The target is the fucose binding protein from Marinomonas.

Target sequence: MLYNIPSLITPELLYAMRAMGHGDELLITDANFPATSHGQECIRLSGVNSSEALAAILTLLPIDTFVDNPFITMEVVDQPDITPPTVQHFAQIIKEETAFRSSPVGLERFEFYERAKKAFVIIQTSDIRPYANIIIKKGVINHAN

Starting minibinder: NPRGRGRLSPERKARLAELYAAWARKFDIEIDEKNFAYWVEVYADHLEQGEAYIRELERELAR

Folding the sequences together gives this model.
């Protein structure tokens, strides 16, 4: 345990977040996402859902401000206008933890899988809810306070 | 009728809907009727998964 670091942030996760460069992407997934089917290295977090992982990660990970859409989720198959409860909760967490005020942008299922192949790291949670997946683009720390 | 393929009972589906509505209120999430009905049906579609969703909603509401 460390001061100021959420307890769900394991040493491996902390290392991965620190090692990411500007513009690298981190993917948080539900338990059913095919993380190993895409050949990606995967960090598994037991006992937490994707919303809990997102909230903890956003206390540490700076978010890219050079793109309009640093948060990406998966559209419901054939129902792009239906927003999953998980994605609605992600939007609220982003509002609470960052300066970003727009909703995450949804990608069609196969487009999301293609984007996921570019992720620096995949964080697979124990979330059993459908569509509990989000891609986050890392930014830089602004030292101009 | 394969084990574990049933739906939530009407009583448990009603409980799920109640919890989902309370959860949305807690997190200040506006849900239109179509979206609400869609996700209640998705969550209720499999008995084992539906009960797991109820437990998860209860856990998040208790925090």
């Amino acid at each position: 345990m460390l001061y100021n670091i959420p307890s769900l942030i394991t040493p491996e996760l902390l290392y991965a977040m620190r090692a990411m460069g500007h513009g690298d992407e981190l993917l948080i997934t539900d338990a059913n996402f095919p993380a190993t089917s895409h050949g990606q290295e995967c960090i598994r977090l037991s006992g937490v859902n994707s919303s809990e992982a997102l909230a903890a990660i956003l206390t540490l990970l700076p978010i890219d401000t050079f793109v309009d859409n640093p948060f990406i989720t998966m559209e419901v198959v054939d129902q792009p206008d239906i927003t999953p409860p998980t994605v609605q909760h992600f939007a609220q967490i982003i509002k609470e933890e960052t300066a970003f005020r727009s909703s995450p942008v949804g990608l069609e299922r196969f487009e999301f899988y293609e984007r996921a192949k570019k992720a620096f790291v995949i964080i697979q949670t124990s979330d059993i809810r459908p569509y509990a997946n989000i891609i986050i683009k890392k930014g830089v720390i602004n030292h101009a306070n | 009728n394969p084990r574990g393929r049933g739906r939530l009972s009407p009583e448990r589906k009603a409980r799920l809907a109640e919890l989902y509505a309370a959860w949305a209120r807690k997190f200040d999430i506006e849900i239109d009727e179509k979206n609400f009905a869609y996700w209640v049906e998705v969550y209720a579609d499999h008995l084992e998964q539906g009960e797991a969703y109820i437990r998860e909603l209860e856990r998040e509401l208790a925090r």

All structures and binding effects here are computed rather than measured.

The first design makes the binder substitutions A52K/Y53H/E60R/R63K. Ala52 lies against target Ile128 and Tyr53 against Ile128, Arg129 and Pro130, while Glu60 and Arg63 form salt bridges with target Arg129 and Glu52, respectively. Together, the substitutions shift predicted binding very unfavorably. No reliable pose emerges, though new positive charges near target Arg129 are a plausible cause. The starting sequence remains the baseline.

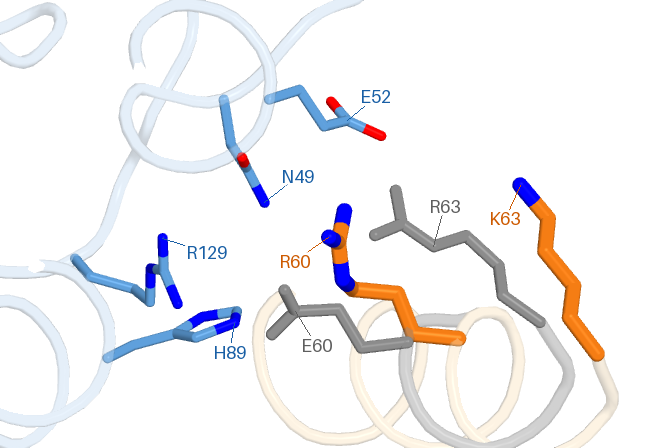
E60R/R63K overlaid on the starting pose, with old side chains gray, new ones orange, and target Asn49, Glu52, His89 and Arg129 blue. The close-ups each come from a single predicted structure, whose polar contacts are dashed; only those that persist from model to model count as bonds in the text.

V42W replaces a valine in the binder's second helix that has no lasting target contact. Predicted binding improves, and this becomes the baseline. Trp42 reaches target Pro130, probably because the broad indole spans a gap that valine cannot, and aromatic faces suit proline rings. Binder Asn35 also gains contacts with target Asp81 and Ile82, while some packing elsewhere is lost.

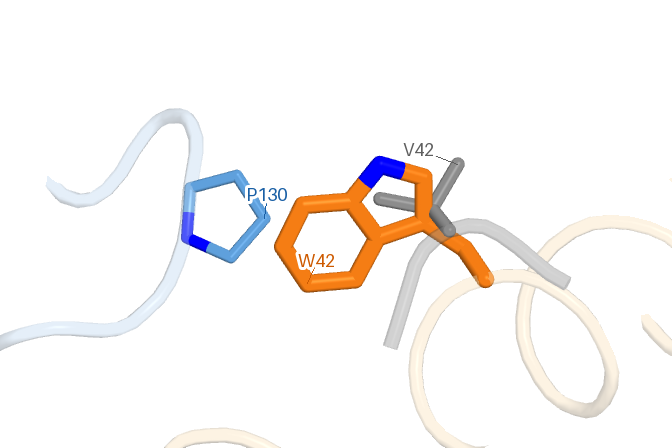
V42W beside target Pro130.

E56Q changes a glutamate that hydrogen-bonds to target Asn49 and His89. The variant is predicted to bind less avidly than the baseline. Gln56 only grazes target Asn49 and Arg129, and binder Arg63 loses a salt bridge to target Glu96. Since size hardly changes, the charged carboxylate is probably what matters.

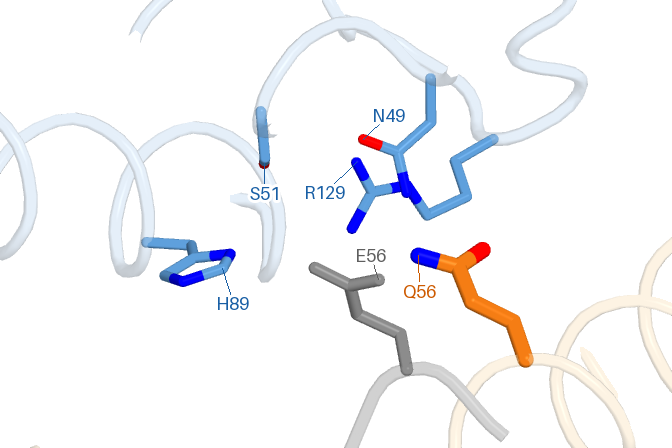
E56Q with target Asn49, Ser51, His89 and Arg129.

Next is Y38H/W39L/E48V/E56Y. Tyr38 contacts target Gln79 and Ile82, Glu48 meets Ile128, and Glu56 bonds to Asn49 and His89. Trp39 nestles among target Val76, Ile82 through Pro85, Pro130 and Tyr131, hydrogen-bonding to the Thr83 backbone. In the baseline, this set sharply weakens computed binding. The binder cannot be placed with confidence. Losing Trp39 is a likely cause, since leucine has neither its broad surface nor its ring NH, but that substitution is not isolated.

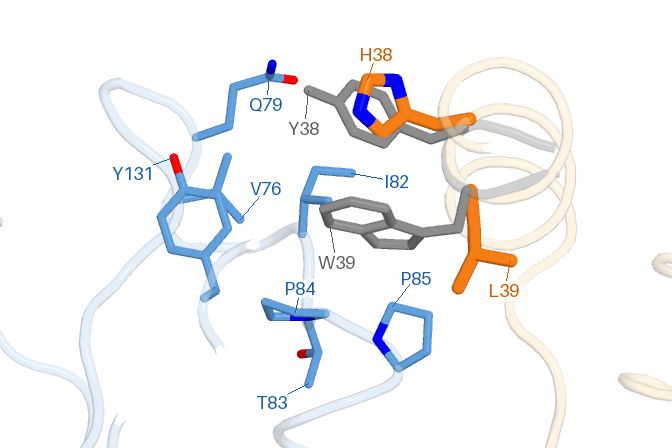
Y38H/W39L overlaid on the baseline pose, with target residues including Gln79, Ile82, Thr83 and Pro85.

I29M alters a binder loop residue that just brushes target Gln92. Modelled binding remains comparable, so Ile29 stays. Met29 rests against target Gln88, while binder Glu60 loses a hydrogen bond to target His89. The gain and loss may offset each other.

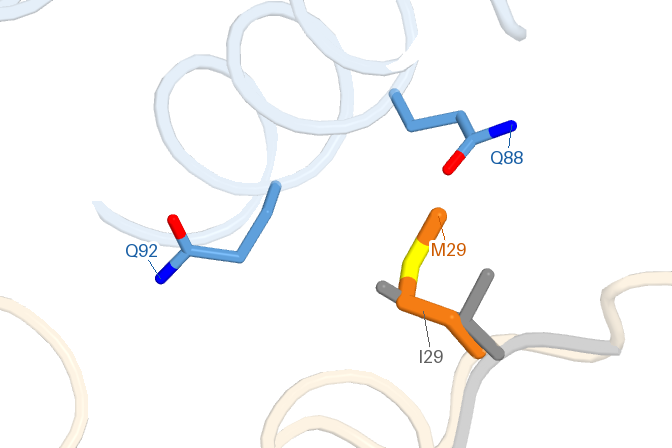
I29M with target Gln88 and Gln92.

In F27M/W42I/E48A/Q49E, the outgoing Phe27 touches target Gln92, Trp42 touches Pro130, and Glu48 and Gln49 both touch Ile128. This design is expected to bind far less avidly. Met27 and Glu49 keep their partners, but Ile42 and Ala48 hardly reach theirs, and binder Asn35 loses its hydrogen bonds to the target backbone. The shorter side chains may leave the interface underpacked.

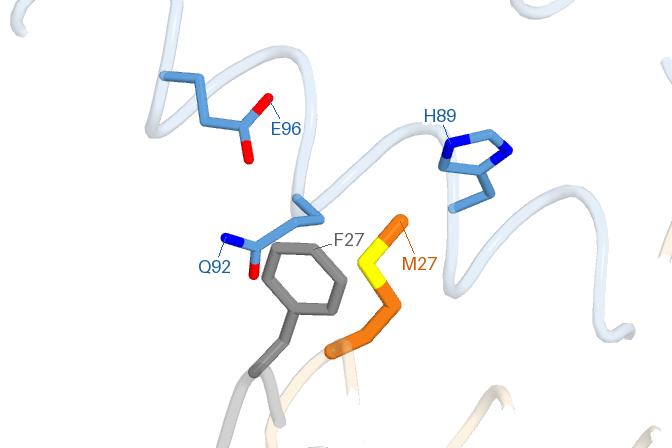
F27M with target His89, Gln92 and Glu96.

W42Y/Y53N changes the rings lying on target Pro130 and Pro85, respectively. The pair moves predicted binding strongly in the unfavorable direction. Tyr42 still covers its proline, whereas Asn53 leaves Pro85 and only skims target Arg129. That points toward the lost ring at binder position 53, although the smaller ring at 42 may contribute.

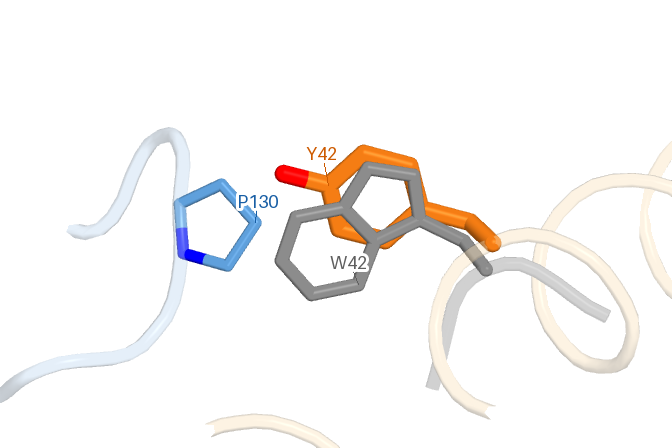
W42Y beside target Pro130.

N35R/E56R replaces Asn35, which hydrogen-bonds to the target backbone at Asp81 and Thr83 and touches Ile82, and Glu56, the partner of target Asn49 and His89. Computed binding deteriorates greatly. There is no dependable pose to inspect, but Arg35 may be too long for those backbone bonds, and Arg56 may repel target Arg129.

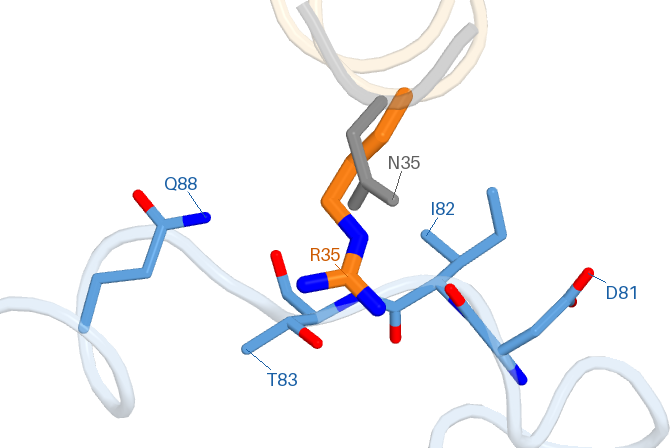
N35R overlaid on the baseline pose, with target Asp81, Ile82, Thr83 and Gln88.

I29E/E60D changes Ile29, lightly touching target Gln92, and Glu60, which leans on and hydrogen-bonds to target His89. The variant is predicted to bind about as well as the baseline and is not kept. Glu29 finds no stable partner and Asp60 scarcely reaches His89, but binder Glu56 gains a salt bridge to target Arg129, which may compensate.

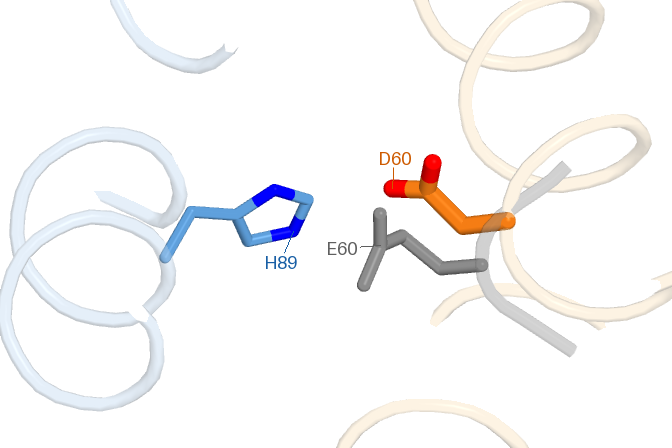
E60D beside target His89.

With I31V/R59Y, the old isoleucine sits against target Gln88 and the old arginine grazes target Glu52. These substitutions shift modelled binding unfavorably. Val31 makes only glancing contact and Tyr59 none that lasts, so trimming the isoleucine, removing a positive charge near Glu52, or both could be responsible.

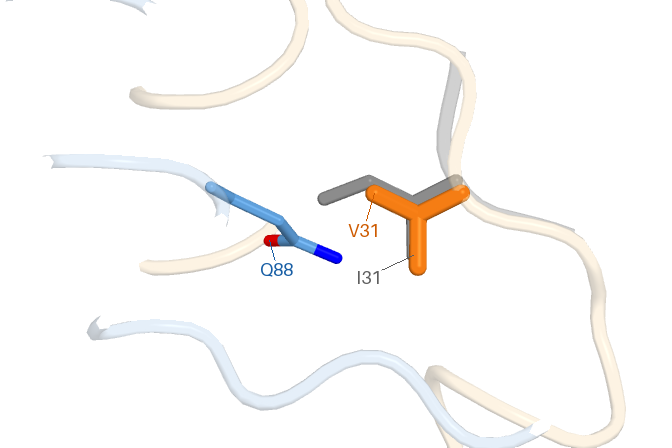
I31V beside target Gln88.

R3N/A24Y changes two binder residues with no persistent target contact. Predicted binding improves, and both substitutions enter the baseline. Asn3 stays off the interface, while Tyr24 extends from the first helix onto target Gln88, which binder Ile31 no longer contacts. Binder Trp23 also gains contact with target Gln92. The added ring is the likelier contributor, though neither substitution is tested alone.

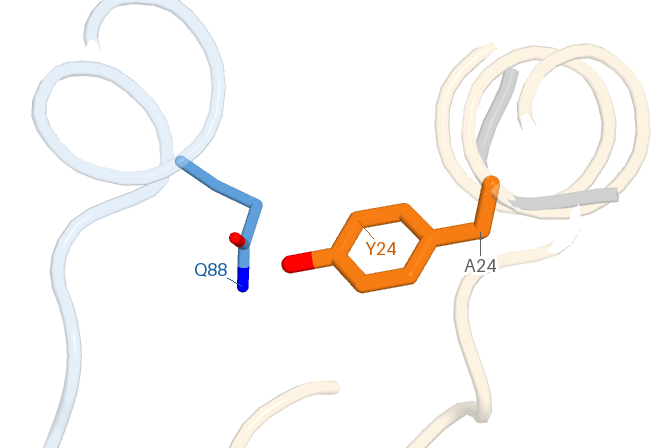
A24Y beside target Gln88.

Q49M replaces a glutamine resting on target Ile128. The variant is expected to bind less avidly than the baseline. Met49 keeps that contact, but binder Tyr24 trades packing for a hydrogen bond at target Gln88, and binder Trp39 loses target Pro130. The local contacts do not explain the decline.

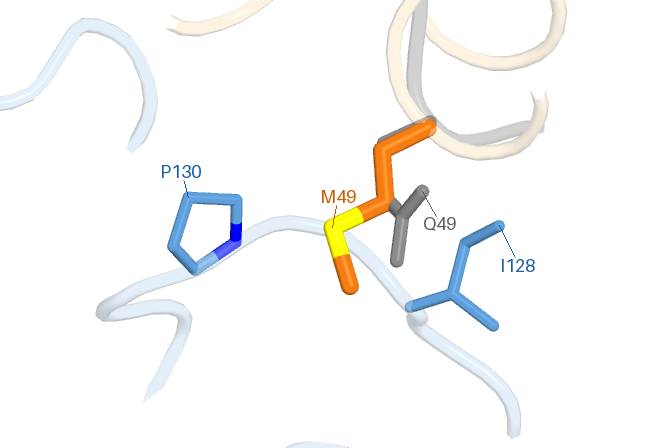
Q49M with target Ile128 and Pro130.

Then comes W23Y/Y53S/E56R/R63Y. Trp23 spans target Gln88, His89 and Gln92, Tyr53 contacts Pro85 and His89, Glu56 bonds to Asn49, and Arg63 currently has no regular partner. The combination shifts computed binding very unfavorably. Tyr23 retains only His89, Ser53 and Tyr63 make no lasting contact, and Arg56 sits close to target Arg129. Lost aromatic surface and charge repulsion probably add up.

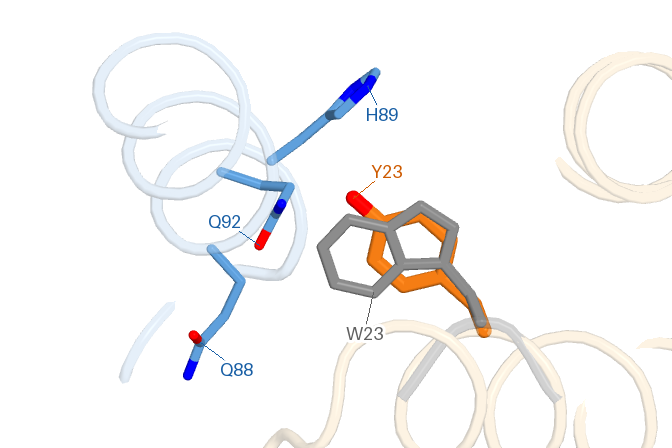
W23Y with target Gln88, His89 and Gln92.

F27Y/Q49L alters the residues touching target Gln92 and Ile128, respectively. Predicted binding deteriorates. Both new side chains keep those partners, but binder Tyr38 loses its hydrogen bond to target Gln79, and contacts around target Gln88 rearrange as they do with Q49M. The resemblance suggests that a hydrophobic residue at binder position 49 is the liability.

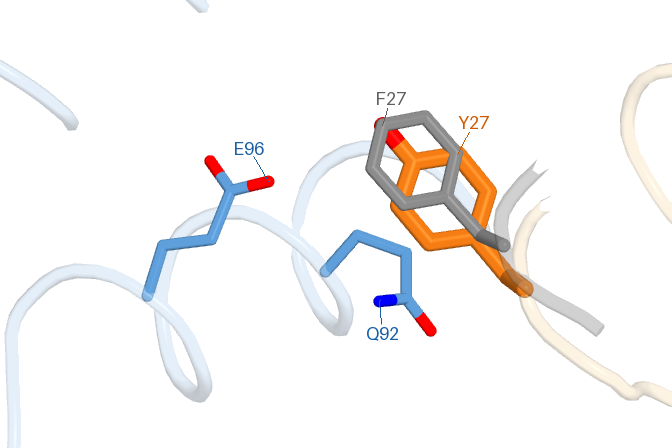
F27Y with target Gln92 and Glu96.

F27Y/D28G/I29L/E30D covers the end of the binder's first helix and the following loop. Phe27 touches target Gln92 and Ile29 touches Gln88, while Asp28 and Glu30 have no stable contacts. This design is predicted to bind more avidly and becomes the baseline. Tyr27 keeps Gln92 and adds a hydrogen bond to target Glu96, Leu29 only brushes Gln92, and Gly28 and Asp30 stay unengaged. Binder Tyr20 and Tyr24 hydrogen-bond to target Gln88. The Glu96 bond is absent with F27Y/Q49L, so the altered loop may help position the hydroxyl, but no single substitution can take the credit.

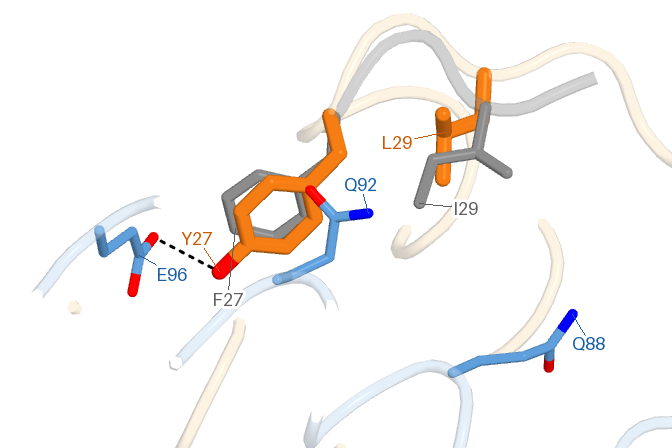
F27Y/I29L with target Gln88, Gln92 and Glu96.

In Y20D/Y27L/L29W/R59F, the outgoing Tyr20 contacts target Pro85 and Gln88, Tyr27 contacts Gln92 and Glu96, Leu29 grazes Gln92, and Arg59 forms a salt bridge with Glu52. Placed in the baseline, these substitutions greatly weaken modelled binding. Trp29 engages target Pro85, Gln88, His89 and Gln92, but Asp20 and Phe59 disengage, Leu27 hardly touches, and binder Trp23 loses its hold on the target helix. The new tryptophan may displace the existing one.

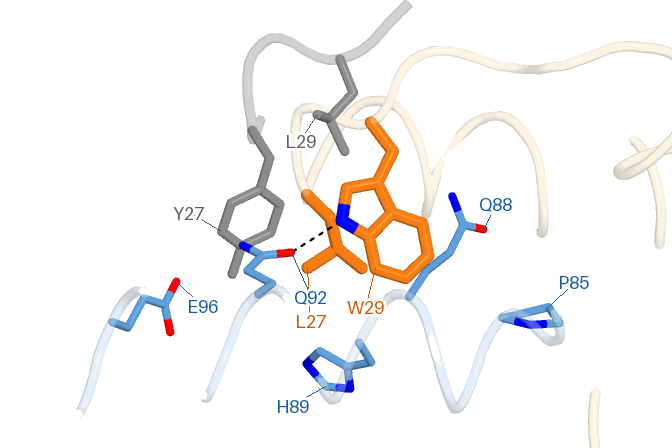
Y27L/L29W with target Pro85, Gln88, His89, Gln92 and Glu96.

The best design overall carries R3N/A24Y/F27Y/D28G/I29L/E30D/V42W. It is predicted to bind far better than the start, with a confidently modelled interface.

Final sequence: NPNGRGRLSPERKARLAELYAAWYRKYGLDIDEKNFAYWVEWYADHLEQGEAYIRELERELAR

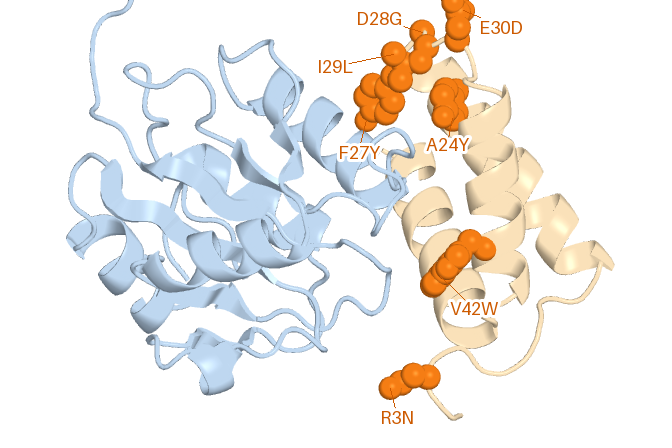
The whole final complex, with the target pale blue, the binder pale orange and side chains that differ from the start as orange spheres.

For this target, the predictions favor large aromatic side chains over the patch around Ile82, Pro85 and Pro130, supplied by binder Tyr38, Trp39, Trp42, Tyr43 and Tyr53. Along the target helix from Gln88 to Glu96, they favor binder Trp23 for packing and tyrosines at 20, 24 and 27 for hydrogen bonds. Among the binder's polar residues, they support keeping Asn35 against the target backbone, Gln49 beside target Ile128, Glu56 near target Asn49 and Arg129, and probably Arg59 opposite target Glu52. Binder positions 29 and 60 appear to tolerate modest changes.

The predictions argue against shrinking the interface aromatics, neutralizing binder Glu56, putting positive charge near target Arg129, or making binder position 49 hydrophobic. Much of this rests on combined substitutions, so the clearest individual preferences are for Trp42, Gln49 and Glu56.